# Side-chain swaps in a minibinder for a molybdopterin synthase subunit

The target is the molybdopterin synthase sulfur carrier subunit from Halobacteria.

Target sequence: MHVAFVTYATIRDSIGEKRLEREFESGTTVGAALTALADEYENLGPLLFDSDGDLRPNVNVLVDEENVRNGEGPATVLSDGATVSLAPGVAGGRR

Starting binder sequence: PYLYIYIDRDGPMISPQSRGVISKSDLRRLRRLLREAIRKAKSEEELREAVDNILAQFGLRPDEPDSNAPVVIDYQ

Predicted starting complex, target first:
Amino acid sequence: MHVAFVTYATIRDSIGEKRLEREFESGTTVGAALTALADEYENLGPLLFDSDGDLRPNVNVLVDEENVRNGEGPATVLSDGATVSLAPGVAGGRR
Amino acid sequence: PYLYIYIDRDGPMISPQSRGVISKSDLRRLRRLLREAIRKAKSEEELREAVDNILAQFGLRPDEPDSNAPVVIDYQ
């Protein structure tokens, strides 16, 4: 199963790539895919997950342009050819 | 905020913050218009003006004291 990641802001900086592709087993969730990605990039985990290992509430994760929080959240099952867009929240940021 | 919009040179990311804040057809149209503005703009000022005009077409306004529909825009 082929998954593309598109990254923004500090997440892009932590990975060093705007766009990257990875392969996962069929039935992989977006949460599992992000955990695997964070294992590859040591600075990524703290941007995505809190100290309990839960996805930070202000991090924007889109699967095929839909925010996963408006659906099944991290349990969202990825399809072959899915695009996962990642952007940090603006908590404490400018308005 | 209703929508978070991330603008960088490689394209927009539009993140609706709850269900039903924007229709799927409107979201596709908004994304297309923003991508075109990013490609065409020759300066940061021109880009910001184009983005404001596009958002107005959808009845959206940047987060301001008297905004009718709060939108947070992050320019990269």

All structures and binding outcomes here are computed predictions, and none comes from an assay.

## Step 1: Y4N and S15K

With Y4N and S15K, the binder ranks far lower than the starting design, which remains the running best. Originally, binder Tyr4 rests against target Val90, and binder Ser15 hydrogen-bonds to target Asn60 and Asn67. The variant has no reliable bound structure. A long, charged lysine may fit poorly in serine's place, but either swap could be responsible.

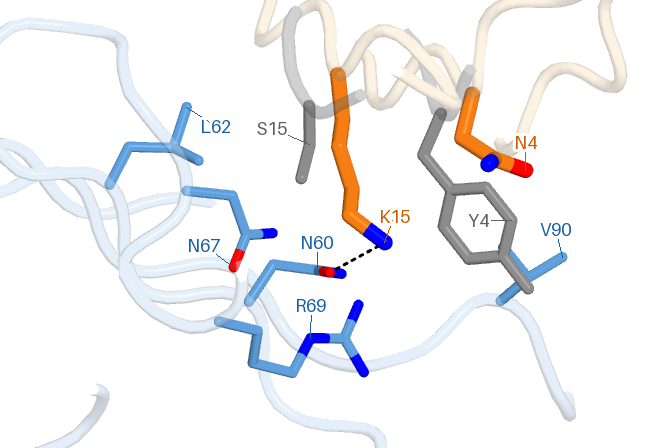
Y4N and S15K near target Asn60, Asn67 and Val90, with old side chains gray, new ones orange and target residues blue. In every panel, a dashed line is a polar contact in that particular model; the text goes by what most predictions agree on, which may be fewer bonds.

## Step 2: G11N and S18E

The pair G11N and S18E is predicted to bind much more weakly. Binder Gly11 and Ser18 only graze target Tyr8 and Asn70, respectively, and the variant cannot be placed with confidence. Such slight contacts do not explain the loss.

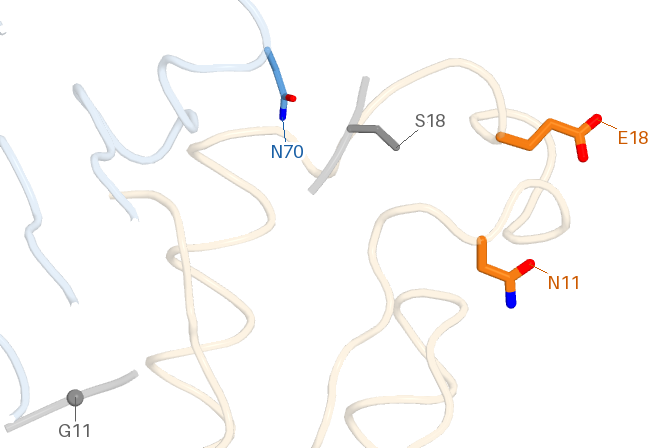
G11N and S18E overlaid on the earlier pose, with target Asn70.

## Step 3: R31A

R31A is far inferior by the score. Arg31, on the binder's first helix, lies against target Glu65 and forms a salt bridge with it. Alanine has neither the reach nor the charge to do so, and no dependable complex emerges, suggesting that this ion pair helps anchor the binder.

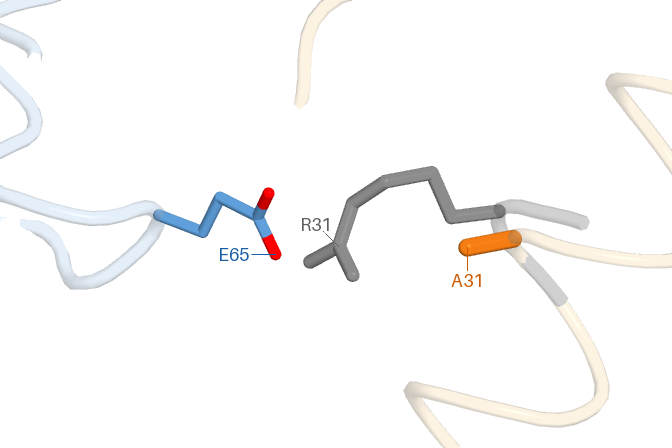
R31A superimposed on the earlier pose, beside target Glu65.

## Step 4: M13A and R19P

Together, M13A and R19P rank far lower. Binder Met13 covers a target patch made of Tyr8, Asn60, Leu62, Ser85, Leu86 and Ala87, while binder Arg19 hydrogen-bonds to the backbone of target Asn70. Alanine offers little packing surface and proline cannot donate a hydrogen bond, so both may contribute, although the new binding geometry is uncertain.

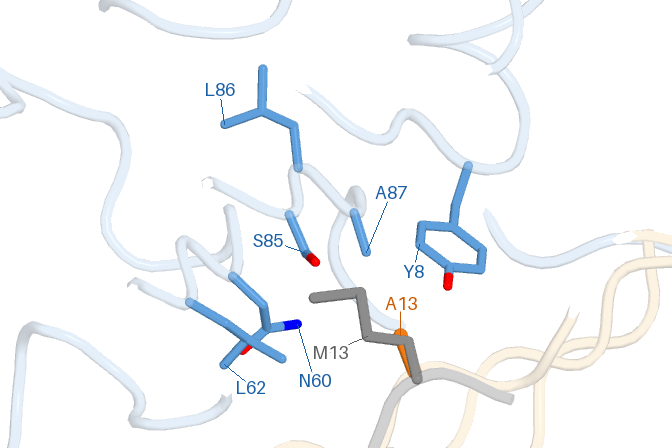
M13A among target Tyr8, Asn60, Leu62, Ser85, Leu86 and Ala87.

## Step 5: Y4T and V72L

The design carrying Y4T and V72L ranks lower. Binder Tyr4 and Val72, on the first and third strands, both touch target Val90. Shortening one and lengthening the other may spoil that shared fit, but there is no trustworthy model of the variant to confirm it.

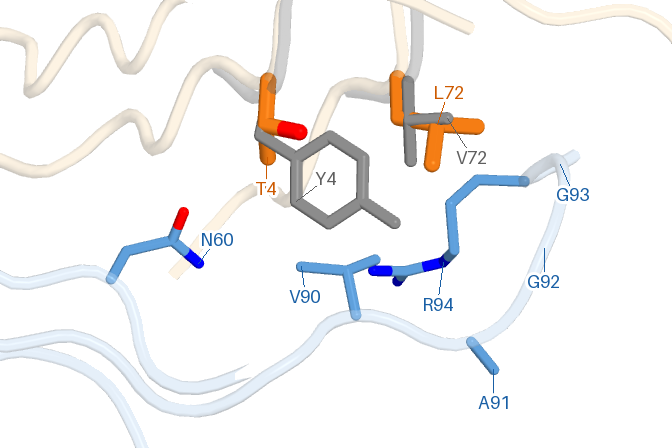
Y4T and V72L near target Asn60 and the stretch from Val90 to Arg94.

## Step 6: D8R

Predicted binding is much weaker with D8R. Asp8, on the binder's first strand, sits against target Tyr8 and makes salt bridges with target Arg12 and Lys18. Arginine would bring a positive charge to this already positive site, and repulsion probably explains why the variant finds no convincing placement.

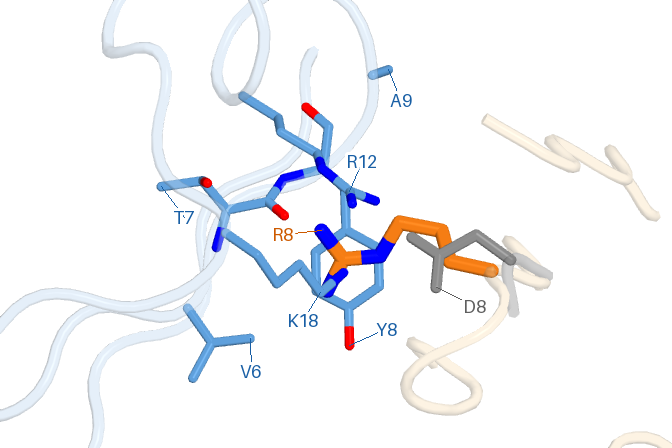
D8R laid over the earlier pose, with target Tyr8, Arg12 and Lys18.

## Step 7: D8N and M13F

Combining D8N with M13F gives a design far inferior by the score. Asparagine removes the charge that pairs with target Arg12 and Lys18, and phenylalanine puts a rigid ring where methionine meets target Tyr8 and Leu62. The complex is too uncertain to interpret, and the two effects cannot be separated.

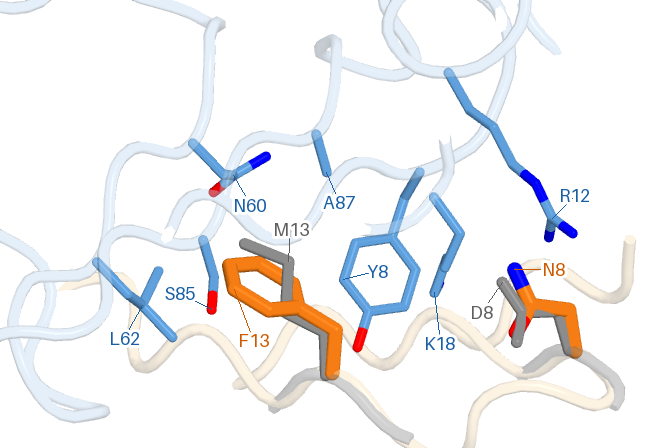
D8N and M13F overlaid on the earlier pose, with target Tyr8, Arg12, Lys18 and Leu62.

## Step 8: Y4Q and P12V

With Y4Q and P12V, the binder ranks far higher and becomes the running best. Binder Gln4 keeps the contact with target Val90 and adds a hydrogen bond to target Asn60, a natural partner for its flexible amide. Binder Val12 retains proline's backbone hydrogen bond to target Tyr8, and valine generally suits a strand better.

Elsewhere, binder Arg35 gains a salt bridge to target Glu65, and binder Tyr6 and Val72 reach target Pro88 and Gly93, respectively. This step alone cannot divide the credit between the swaps.

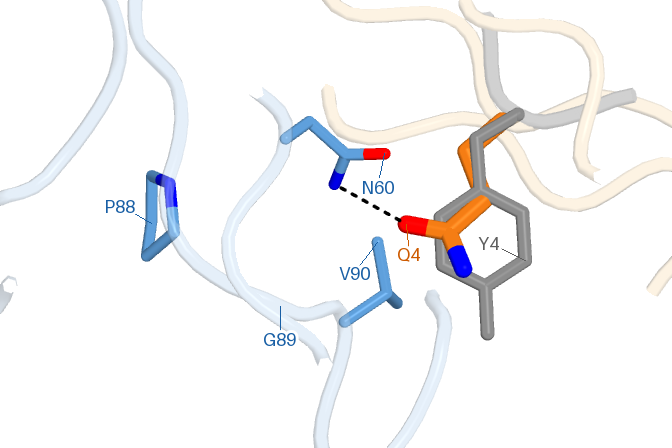
Y4Q beside target Asn60, Pro88, Gly89 and Val90.

## Step 9: M13F

On its own, M13F ranks far below the new running best. The ring touches the same target residues as methionine. Farther away, binder Asp63 gains a salt bridge to target Arg94, and binder Gln76 leaves target Ala9. These contacts do not readily explain the drop; the patch may accommodate a flexible chain better than a flat ring.

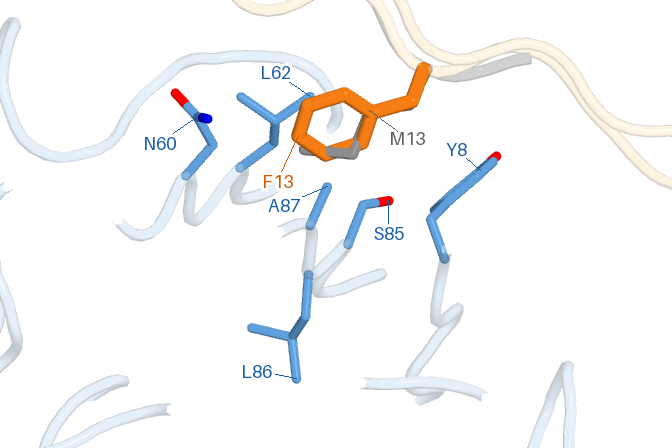
M13F against target Tyr8, Asn60, Leu62 and Ser85 to Ala87.

## Step 10: M13Y and D63S

M13Y with D63S is predicted to bind much more weakly, and its position on the target is unresolved. Binder Asp63, in a loop, only brushes target Arg95, whereas Met13 is central to the interface. Given step 9, the aromatic ring is the likelier cause.

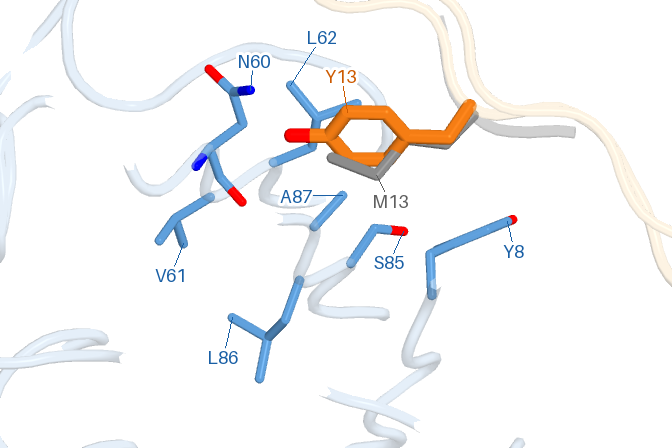
M13Y with target Tyr8, Asn60 to Leu62, and Ser85 to Ala87.

## Step 11: Y6Q

Y6Q ranks about level with the running best and is not carried forward. Like tyrosine, binder Gln6 contacts target Tyr8 and Ala87 and hydrogen-bonds to the backbone of target Pro88. It gives up the bond to target Asn60 and the packing against Ala9, Pro88 and Val90.

Binder Ser15 also loses its hydrogen bonds, while binder Asp74 gains contact with target Val90. The lost interactions appear to be dispensable or compensated.

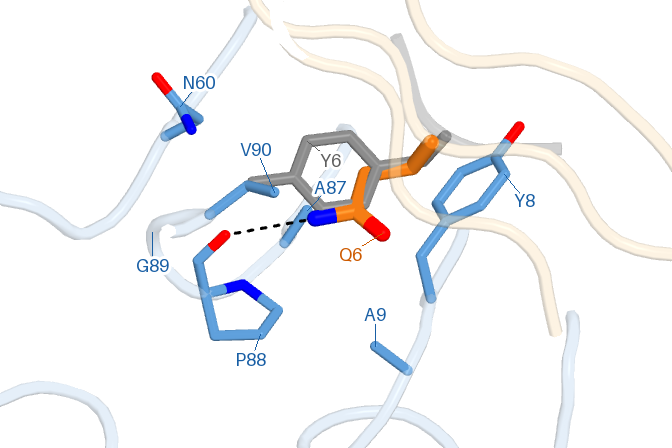
Y6Q near target Tyr8, Asn60, Ala87, Pro88 and Val90.

## Step 12: S15A and S18E

The pair S15A and S18E is predicted to bind more tightly, and both swaps join the running best. Binder Ala15 still lies against target Asn60 but lacks serine's hydrogen bonds to Asn60 and Asn67. Binder Glu18, like the serine before it, hardly reaches target Asn70.

No new contact accounts for the gain. One possibility is that the bonds of the Ser15 hydroxyl do not repay the cost of removing it from water. The tolerance of S18E here also points to G11N as the likelier problem in step 2.

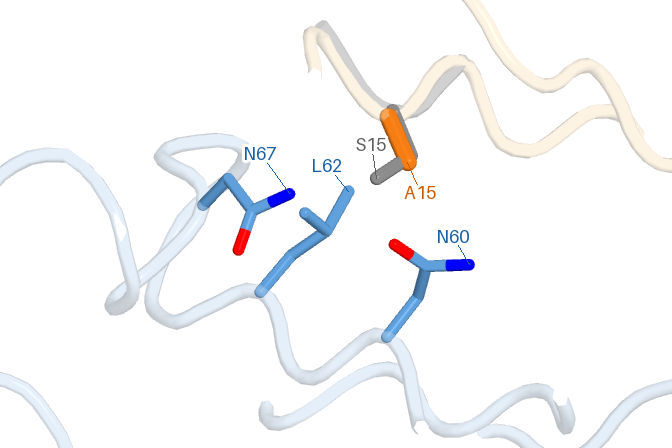
S15A beside target Asn60, Leu62 and Asn67.

## Step 13: Q4Y

Restoring tyrosine through Q4Y is far inferior by the score. Binder Gln4 hydrogen-bonds to target Asn60 and rests on Val90, whereas Tyr4 only skims both. Binder Pro16 and Gln17 also lose hydrogen bonds to target Asn70 and Asn60, respectively. This single reversal supports glutamine as a major source of the gain in step 8.

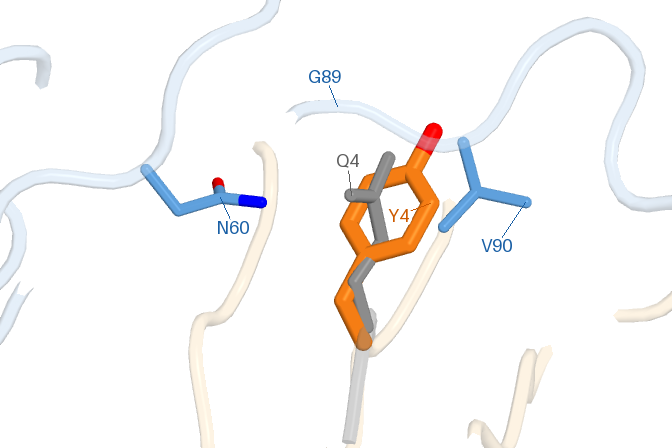
Q4Y with target Asn60, Gly89 and Val90.

## Step 14: D8N and R19S

D8N and R19S together rank far lower. Neutral Asn8 in the binder loses the salt bridges to target Arg12 and Lys18. Nearby, binder Asp10 loses its own bridge to Arg12, and binder Val12 its backbone bond to target Tyr8. Binder Ser19 keeps a bond to target Asn70 through its own backbone, but lacks arginine's bond to the target backbone. Either site could contribute.

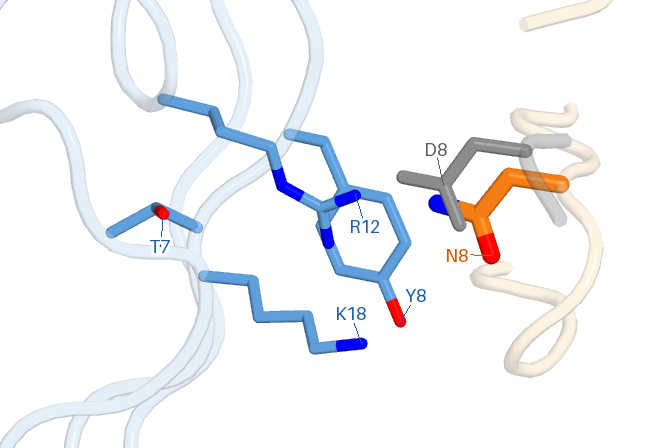
D8N facing target Thr7, Tyr8, Arg12 and Lys18.

## Step 15: D8L

Weaker binding is predicted for D8L. Binder Leu8 preserves the contact with target Tyr8 but cannot pair with Arg12 or Lys18, and binder Val12 again loses its backbone hydrogen bond. Hydrophobic contact seems an incomplete substitute for negative charge here.

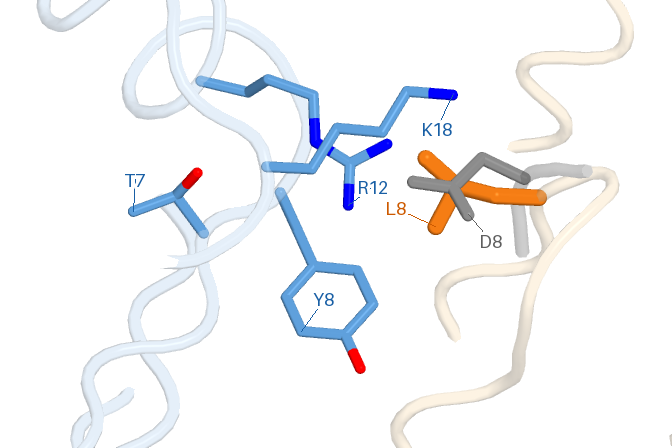
D8L beside target Thr7, Tyr8, Arg12 and Lys18.

## Step 16: M13A and D74Q

The variant with M13A and D74Q is inferior by the score. Of the broad target patch under methionine, binder Ala13 reaches only Tyr8. Binder Gln74 makes just glancing contact with target Ala9 and Val90, where aspartate sits against Val90. Lost packing is a plausible cause, though neither swap is isolated.

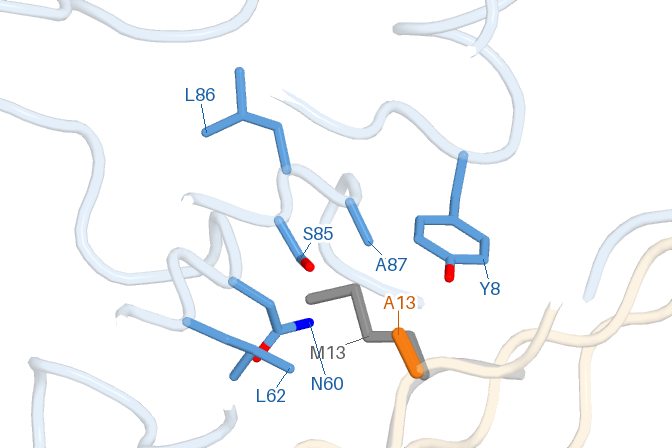
M13A with target Tyr8, Asn60, Leu62 and Ser85 to Ala87.

## Step 17: Y6E and D63V

With Y6E and D63V, the design ranks far lower and has no well-defined binding mode. Binder Asp63 makes no lasting target contact, but binder Tyr6 nestles among target Tyr8, Ala87, Pro88 and Val90. Since the similarly sized glutamine is tolerated in step 11, placing a charge on this largely nonpolar surface is the likelier fault.

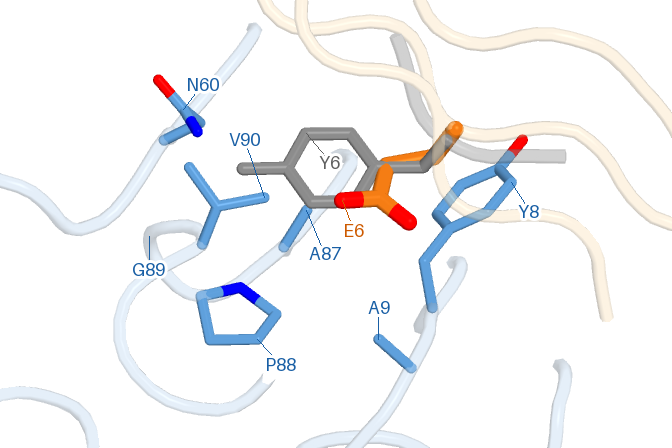
Y6E among target Tyr8, Asn60, Ala87, Pro88 and Val90.

## Step 18: L47I

L47I is superior by the score and enters the running best. Position 47 lies in the binder's second helix, where neither side chain consistently touches the target. Binder Pro70 gains contact with target Val90 as binder Tyr6 and Val72 lose it, and binder Asp74 approaches the like-charged target Asp13. These mixed shifts leave the gain unexplained, though altered packing within the binder is possible.

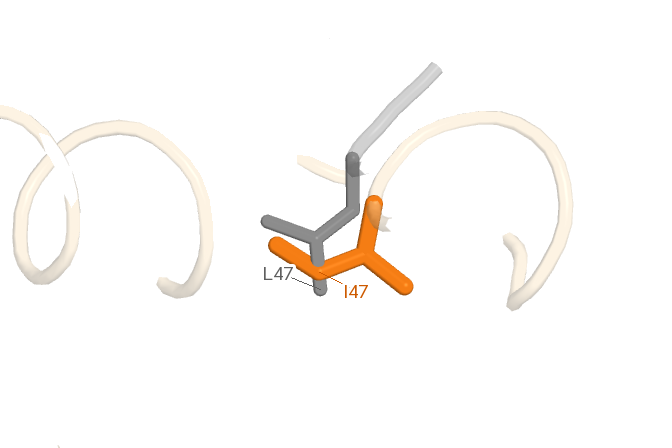
L47I, with no target residue near enough to be drawn.

## Step 19: D8Q and R19H

Much weaker binding is predicted for D8Q with R19H, and neither is kept. Binder Gln8 stays against target Tyr8 and hydrogen-bonds to the backbone of Ala9, but forfeits the salt bridges. Binder His19 bonds to target Asn70 through its own backbone, without arginine's packing. The result fits a need for charge at position 8, although the loss of Arg19 may also matter.

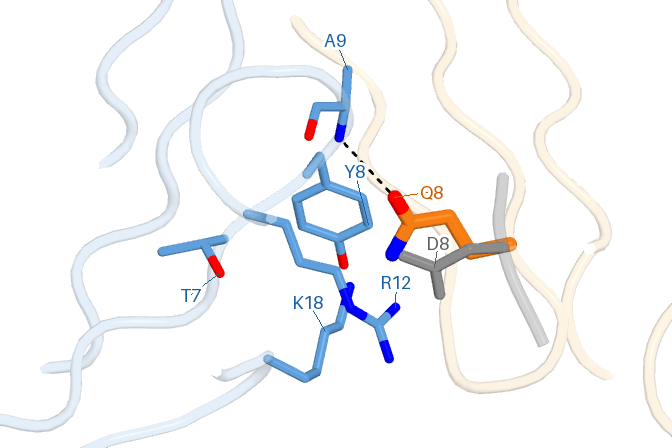
D8Q near target Tyr8, Ala9, Arg12 and Lys18.

## What the target wants from a binder

The best design overall comes from step 18. It carries Y4Q, P12V, S15A, S18E and L47I, ranks far higher than the start, and has a confidently predicted interface.

Final binder sequence: PYLQIYIDRDGVMIAPQERGVISKSDLRRLRRLLREAIRKAKSEEEIREAVDNILAQFGLRPDEPDSNAPVVIDYQ

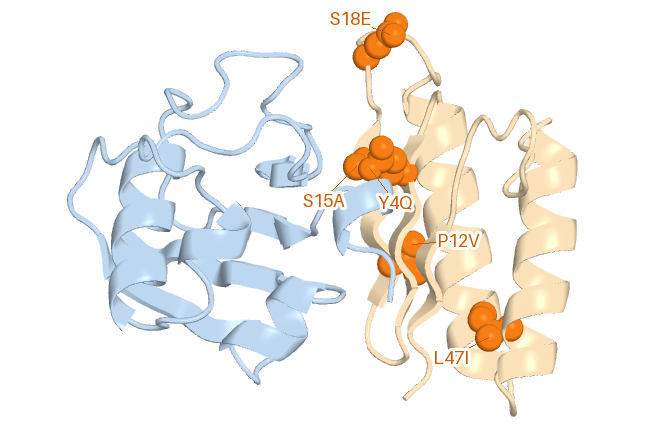
The whole final complex, with the target pale blue, the binder pale orange and side chains that differ from the start as orange spheres.

The predictions favor a binder whose first two strands combine close packing with matched charges. Binder Asp8, supported by Asp10, supplies negative charge to the site formed by target Arg12 and Lys18. From the first helix, binder Arg31 supplies positive charge to target Glu65. Flexible, hydrophobic Met13 covers the target patch around Tyr8, Leu62 and Ala87.

Near target Asn60, the predictions prefer glutamine to tyrosine at binder position 4 and accept either at position 6. A small side chain appears to suit position 15, though Ala15 is favored only in company with Glu18, as Val12 is with Gln4. Binder Arg19 seems worth keeping beside target Asn70, but it is never changed alone. Away from the interface, isoleucine is preferred to leucine at position 47.

The predictions disfavor a neutral or positive residue at binder position 8, an aromatic ring at position 13 and removal of the Arg31 side chain. On the less direct evidence of paired swaps, they also argue against glutamate at 6, asparagine at 11, alanine at 13 and lysine at 15.